# Varying a minibinder against protein phosphatase ImpM

The target is protein phosphatase ImpM from Gammaproteobacteria.

Target sequence: MHGDFIHRNLPTSFLTPWDEWLQLYIAGSREQIGDEWLNIYLTSPIWRFALSPGVIDQYHWGGIILPSVDQVGRYYPFSIAAQLSPGINPLEFMSSNTSWFECIEELALQTLDEQYQVDELIEKIDAIESGSQLSYQKSIQNIGTDSIQINMTTAEASSGTAYSCLLDSLLTTTHNSYSVWSTQGSELITPCLLATQGLPSIDKIPAMIDGQWADSGWAQPYRMI

Starting minibinder: MLSEEEREEERRRKEALEKNGYYTYILARPVGNLANLGLSPDEYEEFLEMMKERFEEQLERNPNDKFARRMYEAFKKLLEEHKKRRAQ

Co-folded model of the target and the binder:
């Protein structure tokens, strides 16, 4: 069965820098991890992601990566990516779209099937219902201040969404562009959440595969209990 | 200059963003034809067994772990289909 690819005019503004980063994901981790890399890579986690504007191009993006190989047999992650509307808060996208992420993760695992059919995958992805309604509205005003006020409609809005809006405002100011990542884990990596300026740099990538956060320079200020 | 196909795709993208808040692409590059992760049939079977067993152990520790159950079922199915094809 052929591993033909399908895309629907995915813009070069996304493809080129994403491909370059995925090559670093492989090459950087392989060099740093060494002899055990293949076993660790093949069993590494599925990562969910959301990108603010300026990380890749002018758009918001969200999706997943899964350990895989390319058409010529080189190790290279498989990606599903969605362009998000300008009004999306990347942190809320990650927390409010669990069903969508679960669906695309299940579909991505089908690429491991020997009878894999890319056209069927596309049809199934296109059939995923998105019913999400935003409970917030982003302002076009400058948010680069140290004093932030967010209008709320009910006390319930303050429990999670308001804090996500606050954090998006602060990350935009401090990082200019940022990415957030999450995983339900692997053998070596407990379920976790990451945030960083831009995309994870080459020195930070190995921990996304082997879980050695401190060795790759990640700060670990909290743990959930 | 946009082709007719590109203009139609741009229109669909704009409509989806307005309606759903996002427009999904598949990054087909690089989607490999090596479903077995480039492994021999024996190595791929061992990989699938290892992954199935890993998530089975997680389920034994926490039977309510929904992620582990989904992963277990996925690798179990992949393993069954691989063994079926090898028996042919």

All structures and binding outcomes here are computed predictions, and none has been measured.

## Y23L + L37R

The Y23L + L37R changes are predicted to compromise affinity relative to the parent, the best design so far. In that parent, binder Tyr23 shares a backbone hydrogen bond with target Gln83, while binder Leu37 rests against target Leu42, Ser68 and Leu112.

The mutant has no reliable modelled position on the target. A charged arginine may fit poorly between leucines, but either change could be responsible.

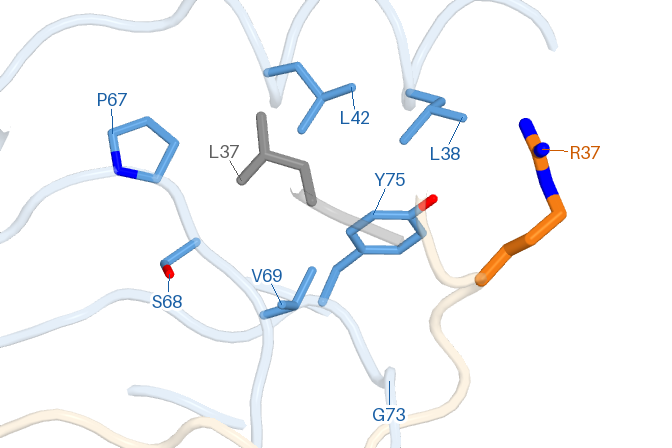
L37R overlaid on the parent's pose, with the old side chain gray, the new one orange and target residues including Leu42 and Ser68 blue. Only one of the repeated predictions is pictured each time, with dashes for its possible hydrogen bonds; the discussion ignores those that don't recur across predictions.

## Y44N + F75L

For the Y44N + F75L mutant, predicted affinity declines. Both positions lie in binder helices and meet target Leu112: Tyr44 hydrogen bonds to its backbone, and Phe75 presses against it. The mutant's placement is uncertain, though the smaller side chains may fall short of that leucine.

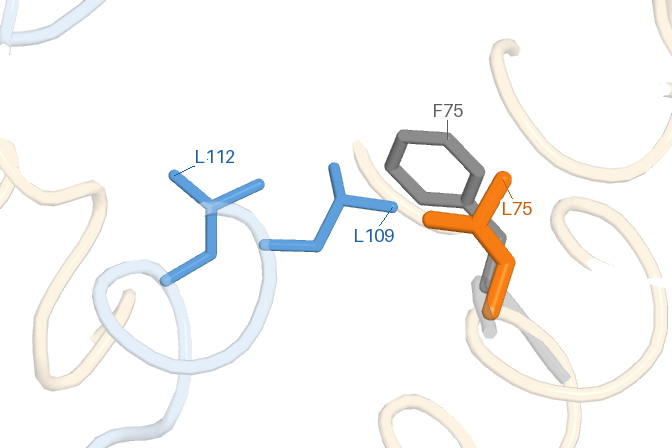
F75L overlaid on the parent's pose, with target Leu109 and Leu112.

## N33S

N33S likely makes the design a looser binder than its parent. Asn33, in the binder's second strand, only grazes target His2 and Gln71. No dependable complex emerges with serine, and such faint contacts do not explain the loss.

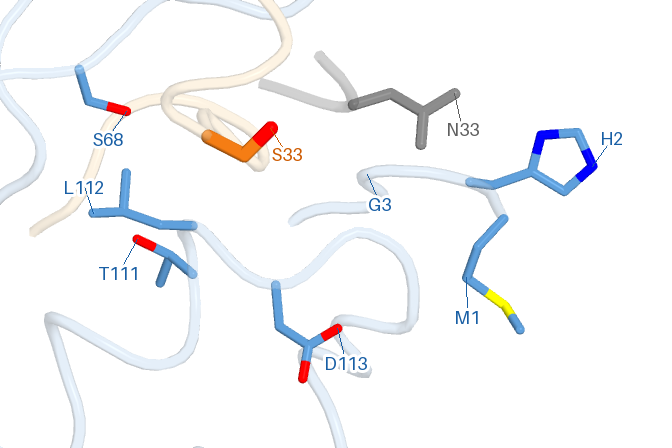
N33S overlaid on the parent's pose, with target residues including His2, Ser68 and Leu112.

## T24Y

With T24Y, the complex is expected to form less readily. Thr24, in the binder's first strand, sits against target Ile125. Tyrosine may be too bulky to replace this compact, branched residue, although its contacts cannot be assigned with confidence.

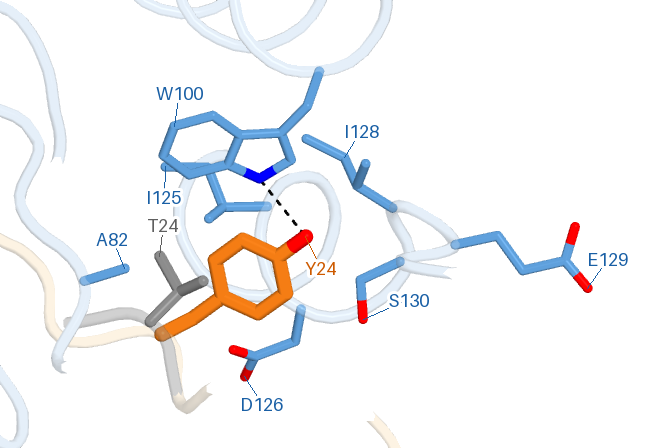
T24Y with target residues including Ala82, Trp100 and Ile125.

## A35F + F47K

The A35F + F47K mutant is a weaker predicted binder, so the starting design remains the parent. Binder Ala35 lies in a loop beside target Glu114, and Phe47, in the binder's second helix, covers target Leu42.

The new arrangement is unresolved. Crowding the loop or trading a hydrophobic ring for a charge could each do harm.

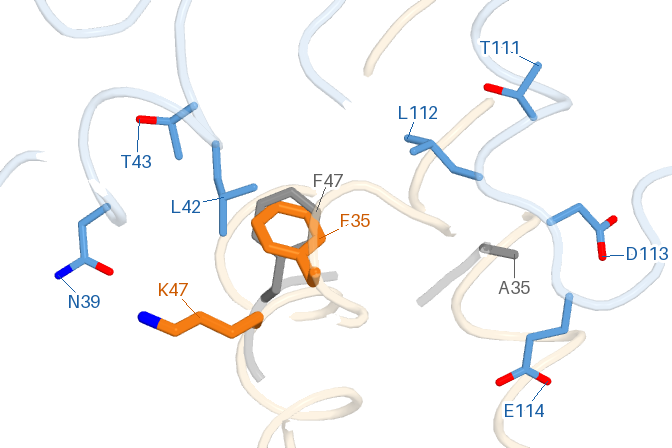
A35F + F47K overlaid on the parent's pose, with target residues including Leu42 and Glu114.

## Y22I + L27F + M51V

The predicted effect of Y22I + L27F + M51V on binding is strongly positive, and this mutant becomes the parent.

In the binder's first strand, Leu27 touches target Leu10, Leu15, Trp18 and Ser79. Its replacement, Phe27, keeps the backbone hydrogen bond to target Ser79 and lies against target Leu15, Asp19 and Leu22. The larger ring may fill the space beside this target helix better.

Binder Ile22 retains tyrosine's contact with target Leu84 but gives up Trp100 and the hydrogen bond to Ser130. Binder Val51 meets target Asn39, where methionine meets Thr43.

The whole binder also shifts. Its Ala28, Pro30 and Val31 gain contacts with target Tyr76, Arg74 and Ile26, respectively, while its Ala35 leaves target Glu114 and its Leu37 leaves target Leu42. No single change can take the credit.

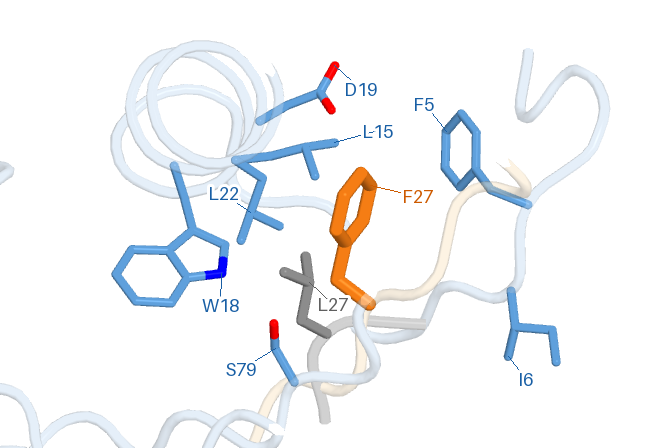
L27F with target residues including Leu15, Asp19, Leu22 and Ser79.

## R70Y

The R70Y change is predicted to leave affinity about the same, and the parent stays. Arg70, in the binder's third helix, forms salt bridges with target Glu106 and Asp113. Tyrosine instead leans on target Leu109 and Leu112 and hydrogen bonds to the backbone of Val69. These contacts may roughly repay the lost charge pairing.

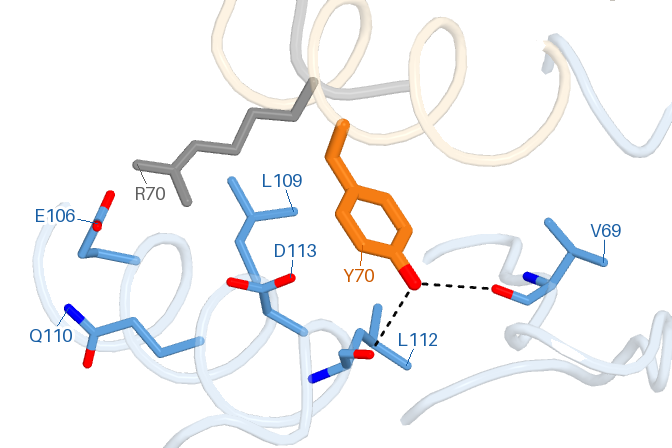
R70Y with target residues including Val69, Glu106, Leu109 and Asp113.

## F27L + P30I + Q58M

For F27L + P30I + Q58M, computed affinity declines sharply. The changes remove the binder's Phe27 ring, its loop proline beside target Arg74, and the glutamine that hydrogen bonds to the backbone of target Glu187.

The mutant cannot be placed reliably. Losing the ring or proline's constraint on the loop could matter, but the three effects are entangled.

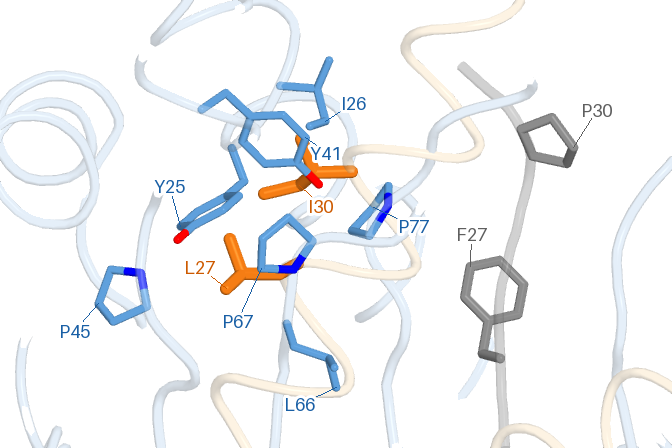
F27L + P30I overlaid on the parent's pose, with target residues including Ile26, Tyr41 and Pro77.

## I22R + R70Y

I22R + R70Y likely makes a tighter binder, and both changes are carried forward. Binder Arg22 keeps isoleucine's contact with target Leu84 and also reaches Trp100. Binder Tyr70 again exchanges salt bridges for a hydrogen bond to target Val69, lying along Leu109, Leu112 and Asp113.

Because R70Y alone is neutral, the gain points to I22R, at least alongside Tyr70. Arginine's long chain and flat, charged tip plausibly suit a tryptophan neighbour.

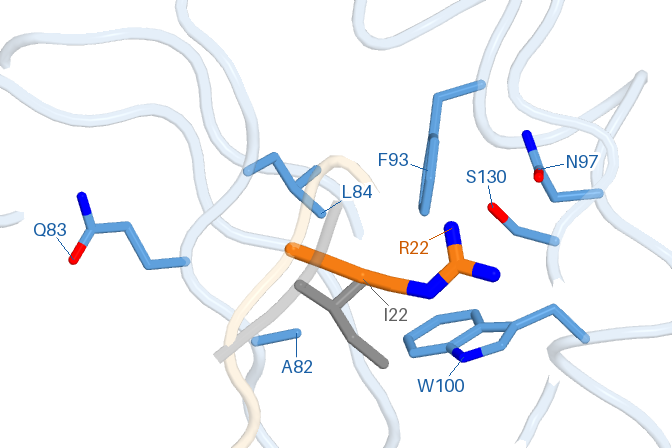
I22R with target residues including Leu84, Trp100 and Ser130.

## A28T + R54P + K66N

With A28T + R54P + K66N, the complex is predicted to form far less readily. Binder Ala28 pairs its backbone with target Phe5 and nestles against Tyr76 and Phe78. Binder Arg54 and Lys66 form salt bridges with target Glu187 and Glu106, respectively.

No trustworthy pose results. Threonine may crowd the aromatic rings, proline may disrupt the binder's second helix, and neither salt bridge can survive.

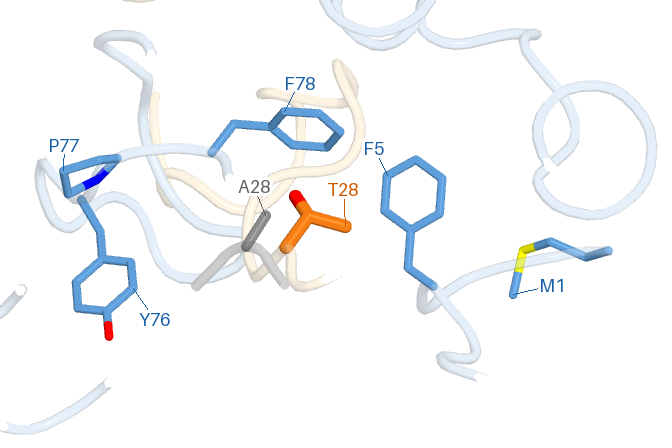
A28T with target residues including Phe5, Tyr76 and Phe78.

## Q58M

The Q58M mutant is modelled as about as effective a binder as the parent, and is not kept. Gln58, in the binder's second helix, now only skims target Thr43 and Glu187, and methionine likewise just brushes Glu187. This suggests that F27L, P30I or both drive the earlier loss, although the parent differs.

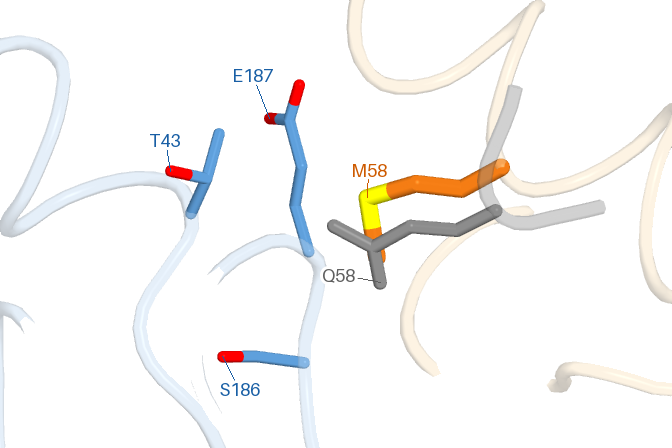
Q58M with target Thr43, Ser186 and Glu187.

## T24Y + L37V + Q58N

The computed effect of T24Y + L37V + Q58N on binding is negative. Binder Tyr24 keeps threonine's contacts with target Ala82 and Ile125 and adds a hydrogen bond to Trp100. However, the shorter binder Val37 nearly loses target Leu38, and binder Ala28 loses its backbone bond to target Phe5. Binder Asn58 remains peripheral.

An added hydrogen bond does not guarantee a better design. Both mutants containing Tyr24 fare worse, though here Val37 may share the blame.

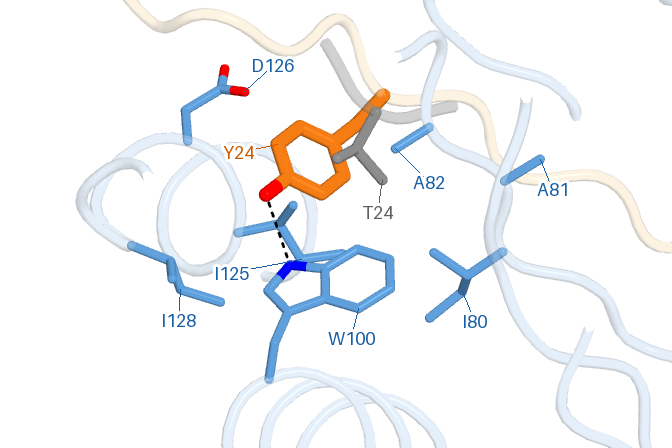
T24Y with target residues including Ala82, Trp100 and Ile125.

## E9D + P30I + L37A

The E9D + P30I + L37A changes severely compromise predicted affinity. In the parent, binder Glu9 touches target Asn9, binder Pro30 fits against target Asp4, Arg74 and Tyr76, and binder Leu37 meets target Leu38.

The mutant's contacts are uncertain. P30I again accompanies a large loss, suggesting that proline shapes this loop usefully, but the two shortened side chains may also contribute.

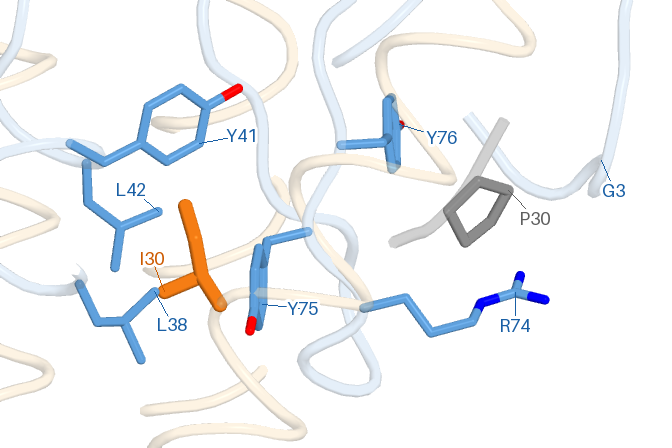
P30I overlaid on the parent's pose, with target residues including Arg74, Tyr75 and Tyr76.

## R22N

For the R22N mutant, modelled affinity declines. Asparagine hydrogen bonds to target Ser130 but loses arginine's contacts with Leu84 and Trp100. The backbone bond between binder Ala28 and target Phe5 also disappears. Reaching the tryptophan seems more valuable than making a short polar contact.

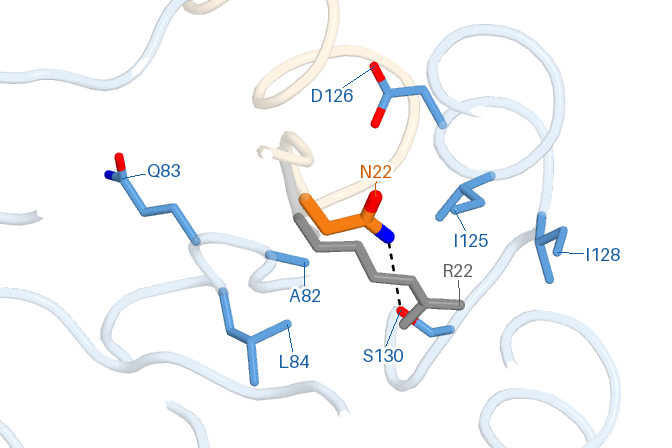
R22N with target residues including Leu84 and Ser130.

## R13T + N33W

R13T + N33W likely makes a much looser binder. Arg13, in the binder's first helix, hydrogen bonds to target Gln83, whereas threonine merely brushes target Asn9. At binder position 33, tryptophan trades contact with target Arg74 for a hydrogen bond to Glu114.

Despite new contacts elsewhere, binder Gly21 and Ile26 lose their backbone bonds to target Ser85 and His7. Weakened strand pairing may explain the drop.

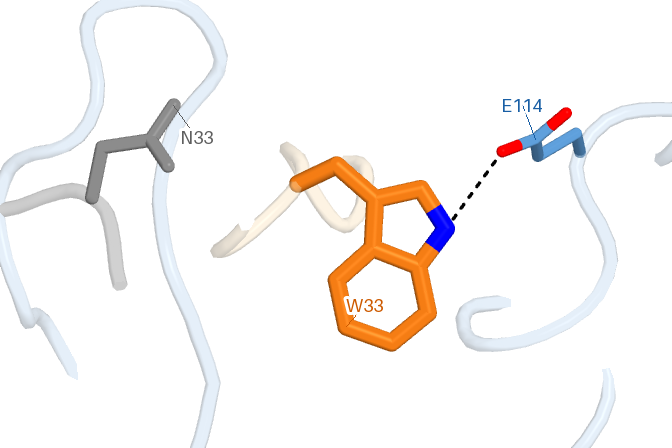
N33W with target Glu114, the parent binder overlaid on the mutant's pose.

## F67Q

With F67Q, the complex is expected to form more readily, and the change is kept. Phe67, in the binder's third helix, touches target Ile46, Leu66, Pro67 and Leu109. Glutamine stays against target Ile46 and Leu109, adds Pro45, and hydrogen bonds to the backbone of Ser44 and Ile46.

Although the surrounding side chains are hydrophobic, this target loop offers polar backbone groups. An amide can satisfy them where a phenyl ring cannot, which probably explains the gain.

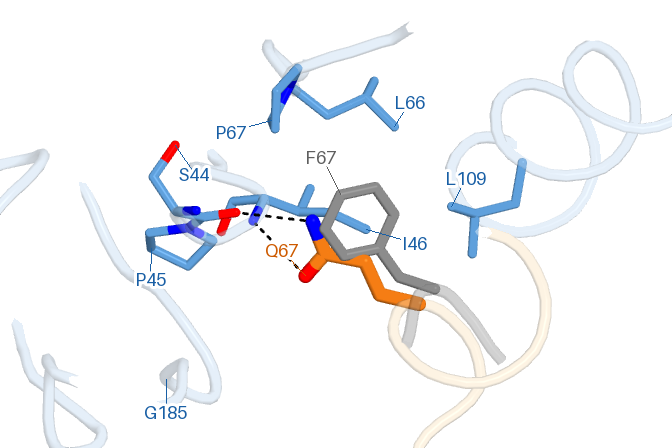
F67Q with target residues including Ser44, Pro45, Ile46 and Leu109.

## Y22R + L27F + M51V + F67Q + R70Y

The best design overall carries these five changes and is predicted to bind far better than the start, with a confidently modelled interface.

Final sequence: MLSEEEREEERRRKEALEKNGRYTYIFARPVGNLANLGLSPDEYEEFLEMVKERFEEQLERNPNDKQARYMYEAFKKLLEEHKKRRAQ

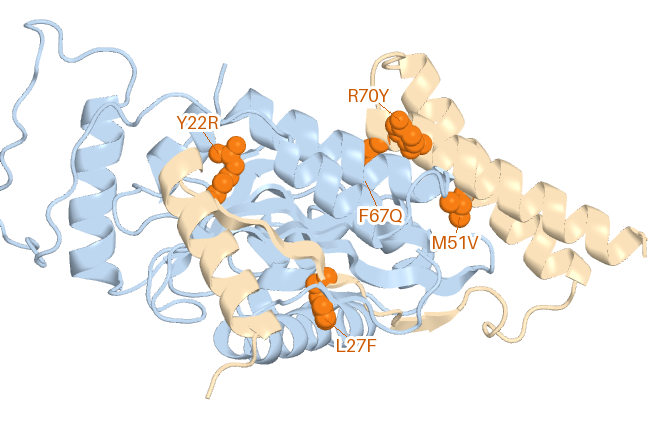
The final complex, with the target pale blue, the binder pale orange and side chains that differ from the start as orange spheres.

## What ImpM wants from a binder

The predictions favor a foundation of backbone pairing. Binder Gly21, Tyr23, Tyr25 and Phe27 bond to target Ser85, Gln83, Ala81 and Ser79, while binder Val31, Gly32 and Leu34 pair with target Tyr75 and Gly73.

Along that stretch, they favor a long side chain at binder position 22 to reach target Trp100, compact threonine over tyrosine at 24, and asparagine at 33. Binder Phe27, Pro30 and Leu37 also appear useful, though the evidence comes from combined changes.

On the binder's helices, the favored design offers an amide at 67 to the backbone of target Ser44 and Ile46. Binder Phe47 and Phe75 cover target Leu42, and the positive charges of binder Arg54 and Lys66 meet target Glu187 and Glu106. Binder position 70 accepts arginine or tyrosine, and 58 accepts glutamine or methionine.

The predictions argue against shrinking or charging the hydrophobic residues at binder positions 37, 47 and 75, putting proline into an interface helix, and gaining side-chain contacts at the expense of strand pairing.